# Substitutions in a minibinder against a Flavobacterium DsbD domain

The surface this binder covered was mostly loop: a stretch of methionine, cysteine, leucine and proline side chains, bordered by strands carrying threonines and positive charges. It belongs to a protein-disulfide reductase DsbD domain-containing protein from Flavobacterium. All structures here were computed, and the binding outcomes were judged from those models rather than measured.

Target sequence: MKHLIVIFMLVSGVFSGFSQSNHPVTWTFETKAVDSNVFNLIIKAEIKELWHIYPQKTSGGALGMPTQITFEENDTIELIGETEGKAAGEGSKPNAPYFSKGAVFIQKLKLKTKTASKLNFKVRYMACTNAMCLPPTTKQFTVEFTEKDFKKE

Starting binder, a 70-residue helical design: MEAEELFEEMVKDLSPEERQSVKREMVEAWFQAPEEELEATTEDNPEKAFEFYARVLREVVRRVEARRLQ

Each variant was built on the current lead and compared with it, beginning with the starting design.

## Variant 1: L38W/E43V/D44P/F52Y

Binder Leu38 rested on target Pro136, and Glu43 bonded to target Tyr125 and Lys139. Phe52 grazed target Pro135, while Asp44 had no steady contact. Predicted binding after these substitutions was about unchanged, so the lead stayed. Trp38 added packing on target Arg124 and Tyr52 settled on Pro135, but Val43 lost the polar bonds. Gains and losses may have cancelled.

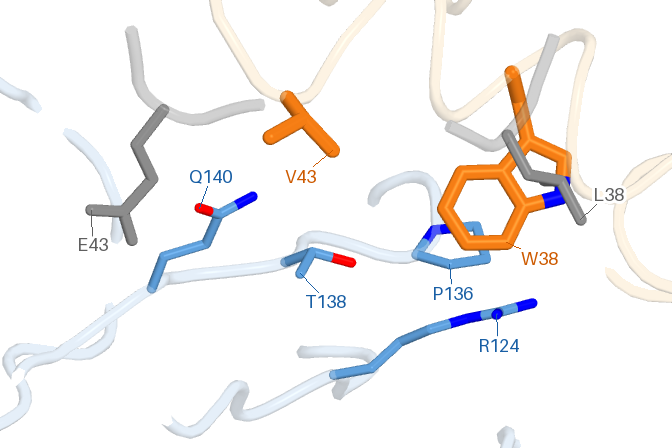
E43V and L38W near target Arg124, Pro136 and Thr138, with the old binder overlaid on the new pose (old side chains gray, new ones orange, target residues blue). Only one of the repeated predictions is pictured each time, with dashes for its possible hydrogen bonds; only those that persist from model to model count as bonds in the text.

## Variant 2: K23F/A49S

In helix 2, binder Lys23 lay along target residues 130–133 and hydrogen-bonded to the backbone of Thr129 and Asn130. Binder Ala49 only brushed target Pro135. The variant showed reduced predicted binding and was dropped. Phe23 kept the packing and reached target Leu63 but made no hydrogen bonds, while Ser49 changed little. A rigid ring may fit poorly against this loop.

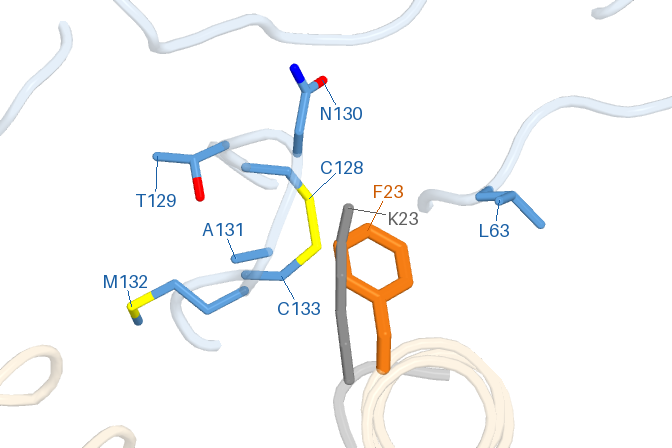
K23F beside target Leu63 and the Cys128–Cys133 loop.

## Variant 3: E39I/E43D

Both binder glutamates formed salt bridges from helix 3, Glu39 with target Lys122 and Arg124, and Glu43 with Lys139. What the pair did, basically, was leave predicted binding as it was, and it was not kept. The binder shifted, and neither new residue held a steady contact. Those bridges looked dispensable, perhaps because water competes well for exposed charges.

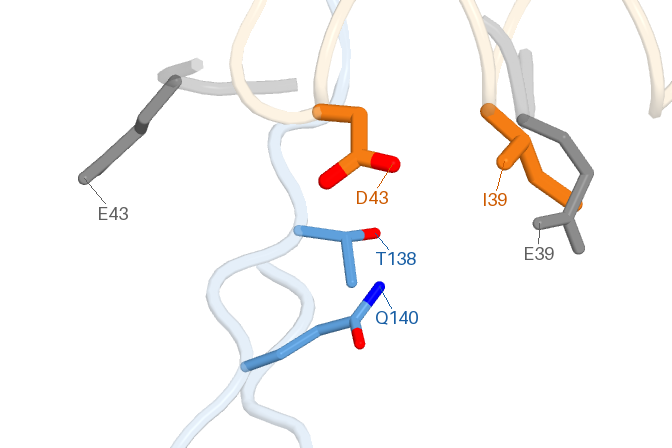
E43D and E39I near target Thr138 and Gln140, with the old binder overlaid on the new pose.

## Variant 4: E2N/F7L/L38V/Y53D

Binder Phe7 sat on target Ala131 and Met132, Tyr53 on Met132 and Pro135, and Leu38 on Pro136. Glu2 had no steady partner. Predicted binding fell sharply, and the variant was discarded. No reliable complex emerged. Removing both rings around Met132 while bringing a charge to that nonpolar patch is a plausible cause.

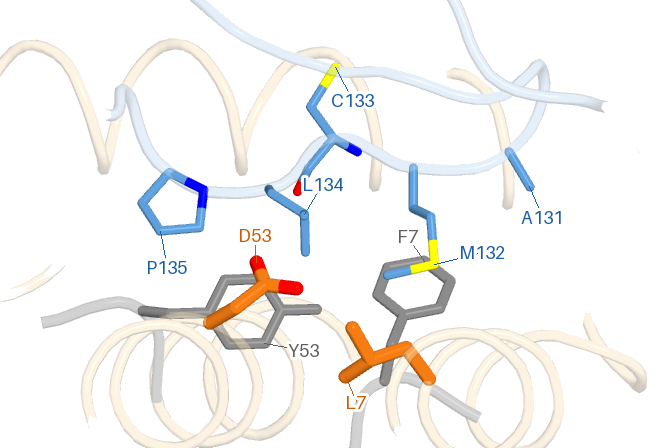
Y53D and F7L with target residues Ala131 through Pro135.

## Variant 5: E39D/E43Y

The same two binder glutamates, paired with target Lys122, Arg124 and Lys139, were replaced again. This variant showed about the same predicted binding, leaving the lead in place. Asp39 preserved both its salt bridges. Tyr43 lay against target His23 and Lys139 and hydrogen-bonded to the Val25 backbone. This edge seemed to accept quite different chemistry without rewarding it.

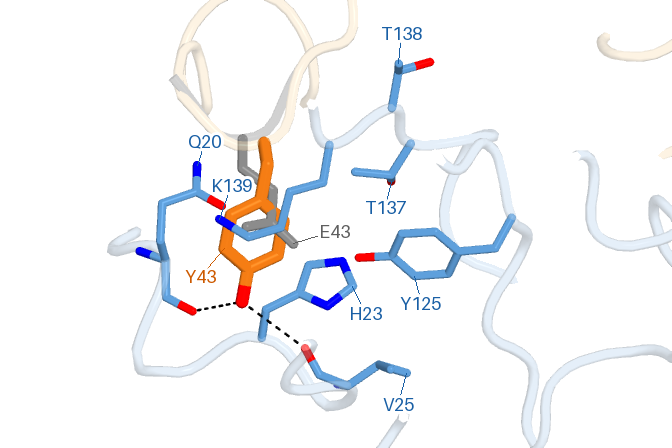
E43Y among target His23, Val25, Tyr125 and Lys139.

## Variant 6: V27L/W30L

Binder Val27 touched target Gly64, Met126 and Cys133, and Trp30 spread across Met126 and Cys133 through Pro136. The two leucines cut predicted binding drastically and were rejected. The model gave no trustworthy pose. Leucine probably could not replace the broad face of tryptophan, although crowding at position 27 may have contributed.

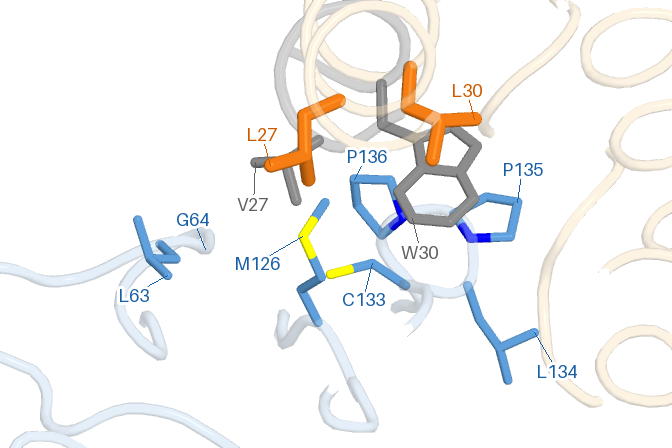
W30L and V27L with target Gly64, Met126 and Cys133 through Pro136.

## Variant 7: K23R/V27Q/E35R/E43P

Binder Lys23 and Val27 both met target Cys133, while Glu35 paired with target Arg124 and Glu43 with Lys139. Predicted binding after the four substitutions was reduced, and none was kept. In a shifted pose, Arg23 and Gln27 left Cys133 and both touched target Leu63. Arg35 lost the salt bridge, and Pro43 lay on target His23, Thr137 and Lys139. Loosening helix 2 from the hydrophobic loop may have been the main cost.

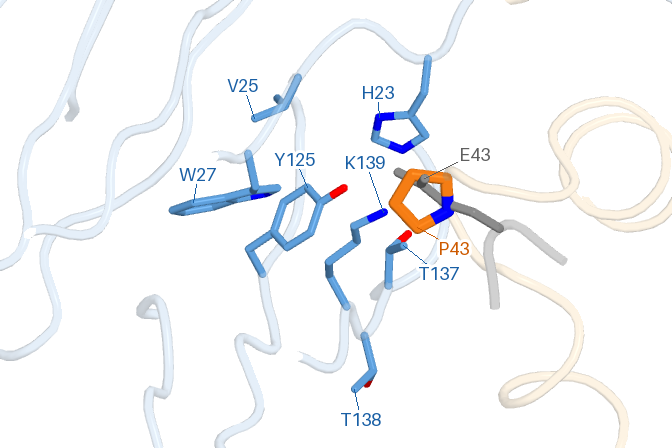
E43P near target His23, Thr137 and Lys139.

## Variant 8: E2D/Y53V

Binder Tyr53 covered target Met132 and Pro135 from helix 4, and Glu2 had no regular contact. The variant showed essentially unchanged predicted binding and was set aside. The binder moved, with Val53 holding only Pro135 and Asp2 skimming target Lys48. A smaller hydrophobic residue apparently sufficed at position 53.

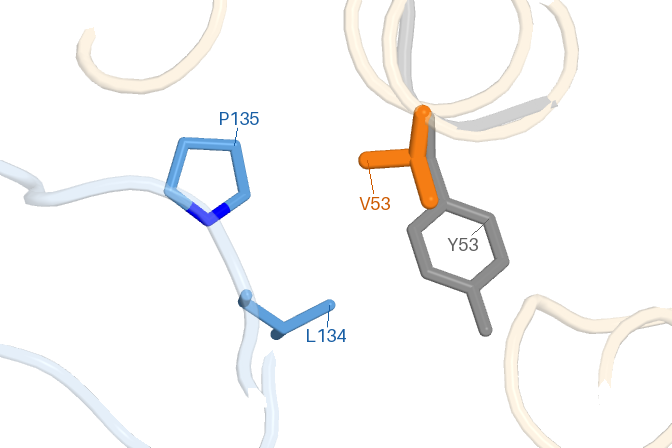
Y53V by target Leu134 and Pro135, with the old binder overlaid on the new pose.

## Variant 9: E2D/F7V/K23E/A49S

Binder Phe7 and Lys23 both touched target Ala131 and Met132, whereas Glu2 and Ala49 contributed little contact. This set lowered predicted binding severely and was dropped. No dependable pose was found. Shrinking Phe7 may have uncovered Met132, and glutamate cannot donate hydrogen bonds to backbone carbonyls as lysine can, but the effects were not separated.

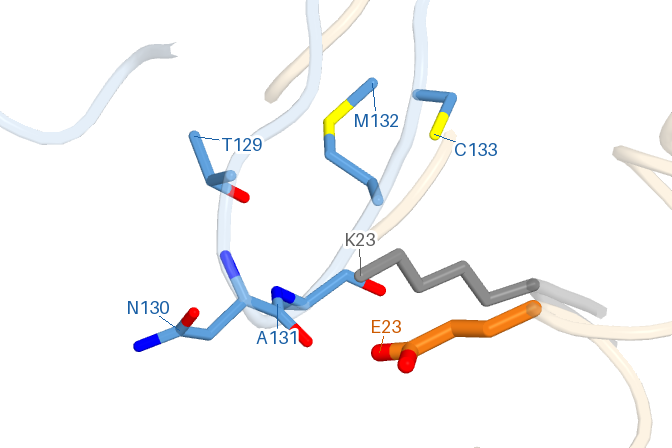
K23E with target Thr129 through Cys133, the variant overlaid on the earlier design's pose.

## Variant 10: D44G/A49F

Binder Asp44 sat in the loop before helix 4 without a steady partner, and Ala49 scarcely reached target Pro135. Predicted binding improved, and this variant became the current lead. Phe49 packed against Pro135 and binder Phe52 joined it, while Gly44 made no lasting contact. Aromatic faces stack well on proline rings, which probably helped, though a more flexible loop could also have mattered.

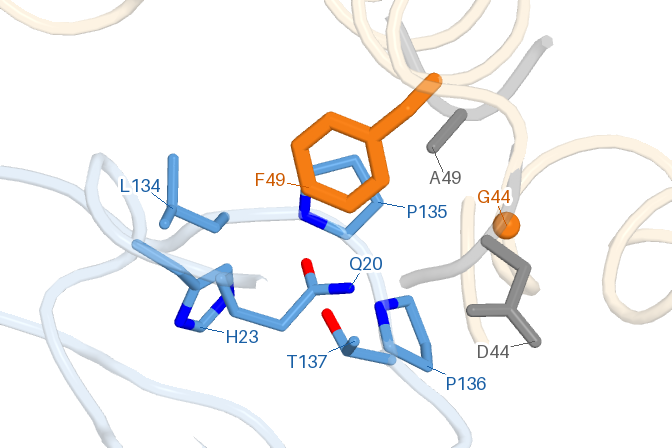
A49F and D44G near target His23 and Leu134 through Thr137.

## Variant 11: E4P/F49Y

Binder Glu4 leaned on target Trp51 and Met132, and the new Phe49 on Pro135. The variant showed about the same predicted binding and was not adopted. Pro4 retained both contacts. Tyr49 stayed on Pro135 and added hydrogen bonds to its backbone and to target Thr137. These bonds may only have repaid the cost of taking the hydroxyl out of water.

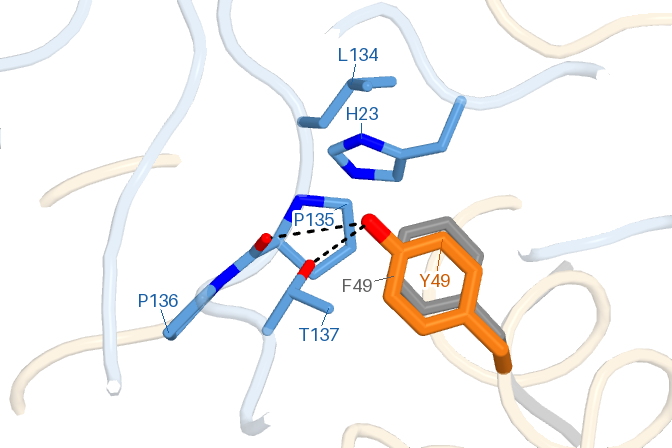
F49Y beside target Pro135 and Thr137.

## Variant 12: E43R/F49V

In the current lead, binder Glu43 merely skimmed target Thr138 and Lys139, while Phe49 lay on Pro135. These substitutions weakened predicted binding, so the lead held. Val49 still touched Pro135, and Arg43 made only glancing contacts. Valine presumably covered the proline less well than a ring, though arginine near a positive patch may also have hurt.

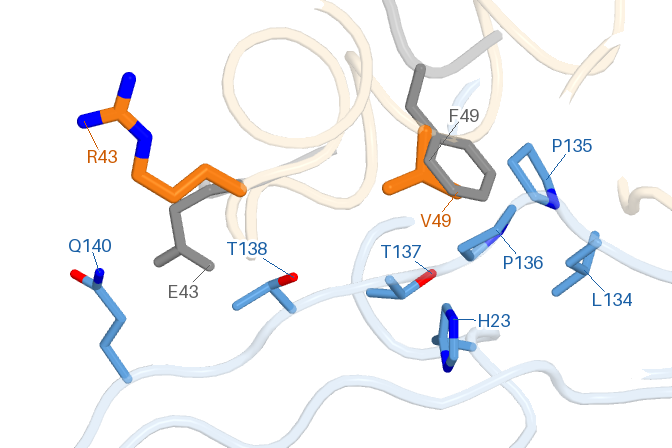
F49V and E43R near target Pro135, Thr138 and Gln140.

## Variant 13: T42S/E43S

Binder Thr42 and Glu43, at the end of helix 3, both lightly touched target Thr138. Predicted binding with the two serines was improved, making this the current lead. Ser42 packed on Thr138 and hydrogen-bonded to its backbone, while Ser43 had no steady contact. The binder's N-terminus also gained bonds to target Ser19 and Gln20. Smaller side chains may have let the helix approach the strand more closely.

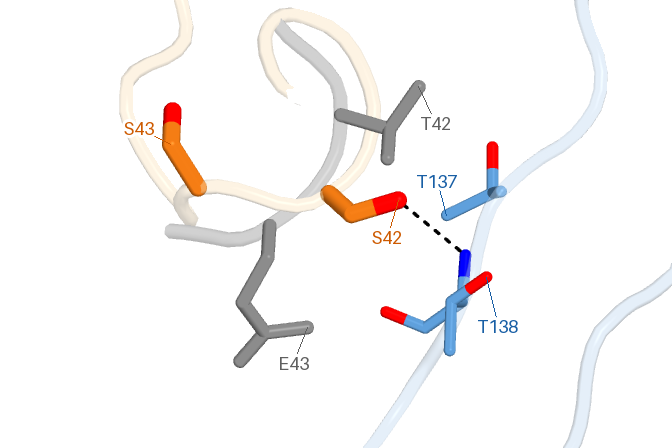
T42S and E43S by target Thr137 and Thr138, with the old binder overlaid on the new pose.

## Variant 14: A3K/K23Y/F31H/P46I

Binder Ala3 and Pro46 made backbone hydrogen bonds with target Gln20. Binder Lys23 held the loop around target Asn130, and Phe31 touched Met65. The variant showed weaker predicted binding and was dropped. Lys3 moved onto target Leu134, Ile46 lost its hold on target Gln20, and His31 stayed on Met65. Tyr23 kept most of the lysine's contacts. A ring at position 23 again accompanied a decline, but the more polar His31 or the lost bonds could also explain it.

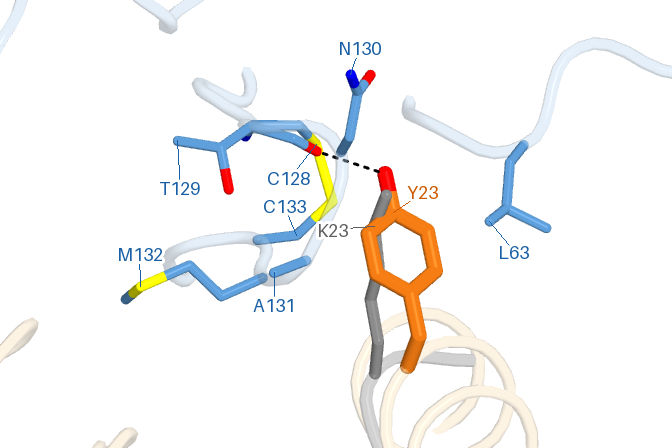
K23Y against target Leu63 and Cys128 through Cys133.

## Variant 15: Q20R/Y53F

The binder's own Gln20 hydrogen-bonded to the backbone of target Asn130, and Tyr53 covered Met132 and Pro135. The pair reduced predicted binding and was not kept. Arg20 found no stable partner, Phe53 packed as tyrosine had, and the binder's N-terminal bonds disappeared. The contacts did not establish which substitution was responsible.

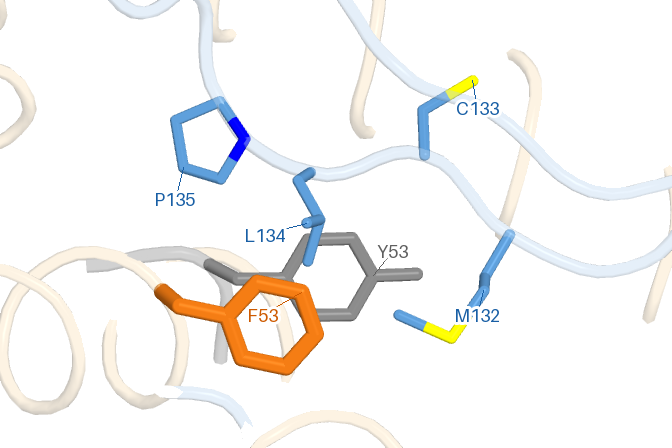
Y53F with target Met132 through Pro135.

## Variant 16: A3P/Q20R/K23G/W30Y

Binder Ala3 bonded to target Gln20, while binder Gln20 and Lys23 bonded to the backbone of target Asn130. Trp30 covered target Cys133 through Pro136. Predicted binding improved, and all four substitutions entered the current lead.

Tyr30 kept that coverage and added a hydrogen bond to the Cys133 backbone. Pro3 settled on target Leu134, and binder Phe31 gained Met126 and Pro136. Gly23 hardly touched the target and Arg20 had no steady contact, so the bonds to Asn130 were evidently not essential. Less bulk on helix 2 may have allowed a closer hydrophobic fit, though no substitution can take sole credit.

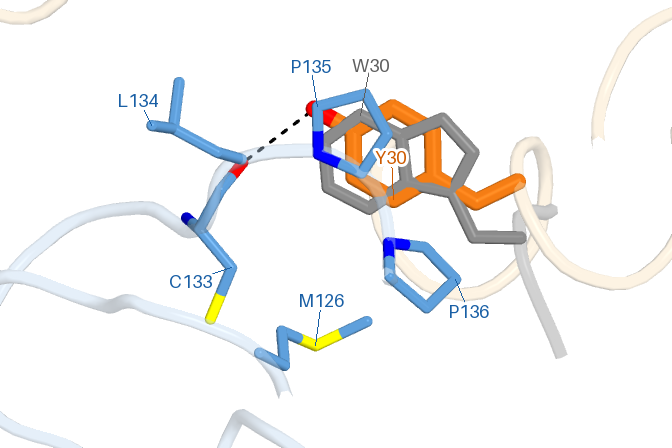
W30Y with target Met126 and Cys133 through Pro136.

## Variant 17: M1D/Y30I

Binder Met1 just brushed target Asn22, while Tyr30 lay across Cys133 through Pro136. The variant showed far weaker predicted binding and was discarded. It could not be placed reliably on the target. Since Met1 touched so little, losing the ring at position 30 was the likelier cause, echoing the variant with leucine there.

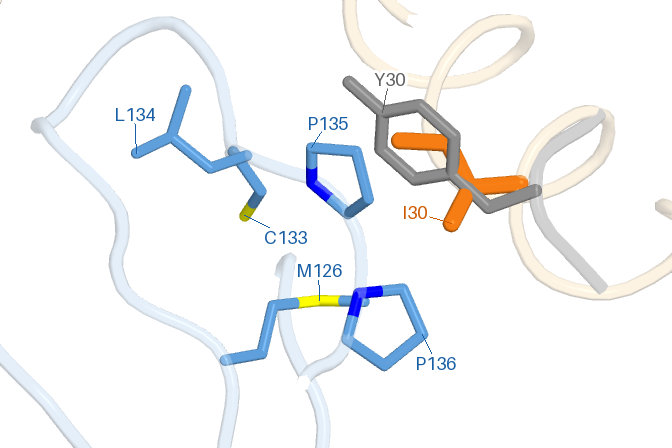
Y30I with target Met126 and Cys133 through Pro136, the variant overlaid on the earlier design's pose.

## Variant 18: L38V/S42D

Binder Leu38 packed on target Pro136, and Ser42 bonded to the Thr138 backbone. These substitutions left predicted binding roughly where it was, so the lead remained. Val38 lost Pro136, while Asp42 kept the backbone bond and added a salt bridge to target Arg124. The new charge pair may have offset the lost packing.

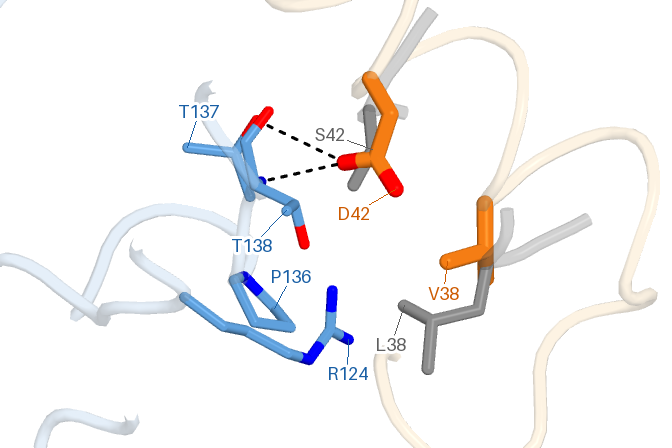
S42D and L38V near target Arg124, Pro136 and Thr138.

## Variant 19: R24K/Y30E/P46G/F52L

Binder Arg24 and Pro46 grazed target Leu63 and Gln20, respectively. Tyr30 and Phe52 both pressed on target Pro135. Predicted binding dropped steeply, and the variant was rejected. No convincing complex formed in the model. Two rings had been stripped from Pro135 and a charge introduced at the nonpolar center, which probably explains the loss.

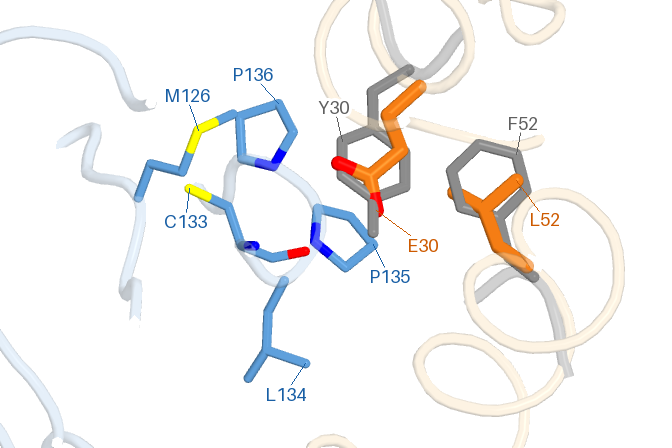
Y30E and F52L with target Met126 and Cys133 through Pro136, the variant overlaid on the earlier design's pose.

## What the predictions favor on this target

The best design overall was variant 16, carrying A3P/Q20R/K23G/W30Y/T42S/E43S/D44G/A49F. Its predicted binding was far better than the starting design's, and its interface was modelled with confidence.

Final sequence: MEPEELFEEMVKDLSPEERRSVGREMVEAYFQAPEEELEATSSGNPEKFFEFYARVLREVVRRVEARRLQ

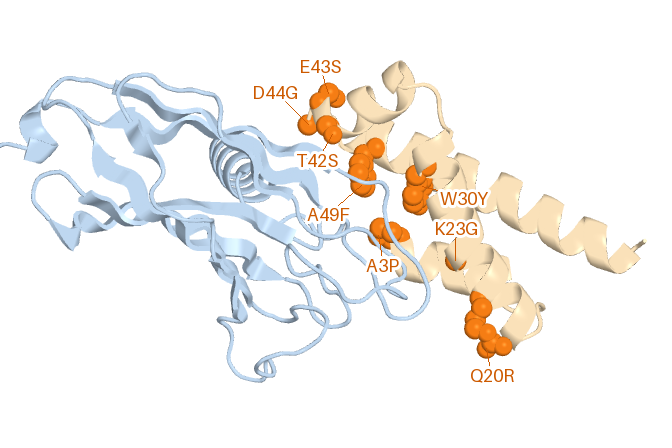
The whole final complex, with the target pale blue, the binder pale orange and side chains that differ from the start as orange spheres.

Above all, the predictions favored aromatic coverage of the target's Met132–Pro136 stretch. Binder position 30 was central and suited tyrosine or tryptophan. Phenylalanine or tyrosine suited position 49, beside Phe52 on target Pro135. Binder Phe7 covered target Ala131 and Met132, Val27 and Phe31 supplied nonpolar packing around Met126, and position 53 accepted tyrosine or valine.

At the rim, the models favored a small hydrogen-bonding residue at binder position 42, serine or aspartate, against the backbone of target Thr138. Salt bridges from binder positions 39 and 43 appeared optional, and position 23 could be as small as glycine.

The predictions argued against aliphatic or acidic residues at binder position 30, shrinking Phe7, a charge at 53 and a ring at 23. Each was tested only alongside other substitutions, so the firmest warning is the repeated one: every variant lacking an aromatic ring at position 30 was predicted to bind far worse.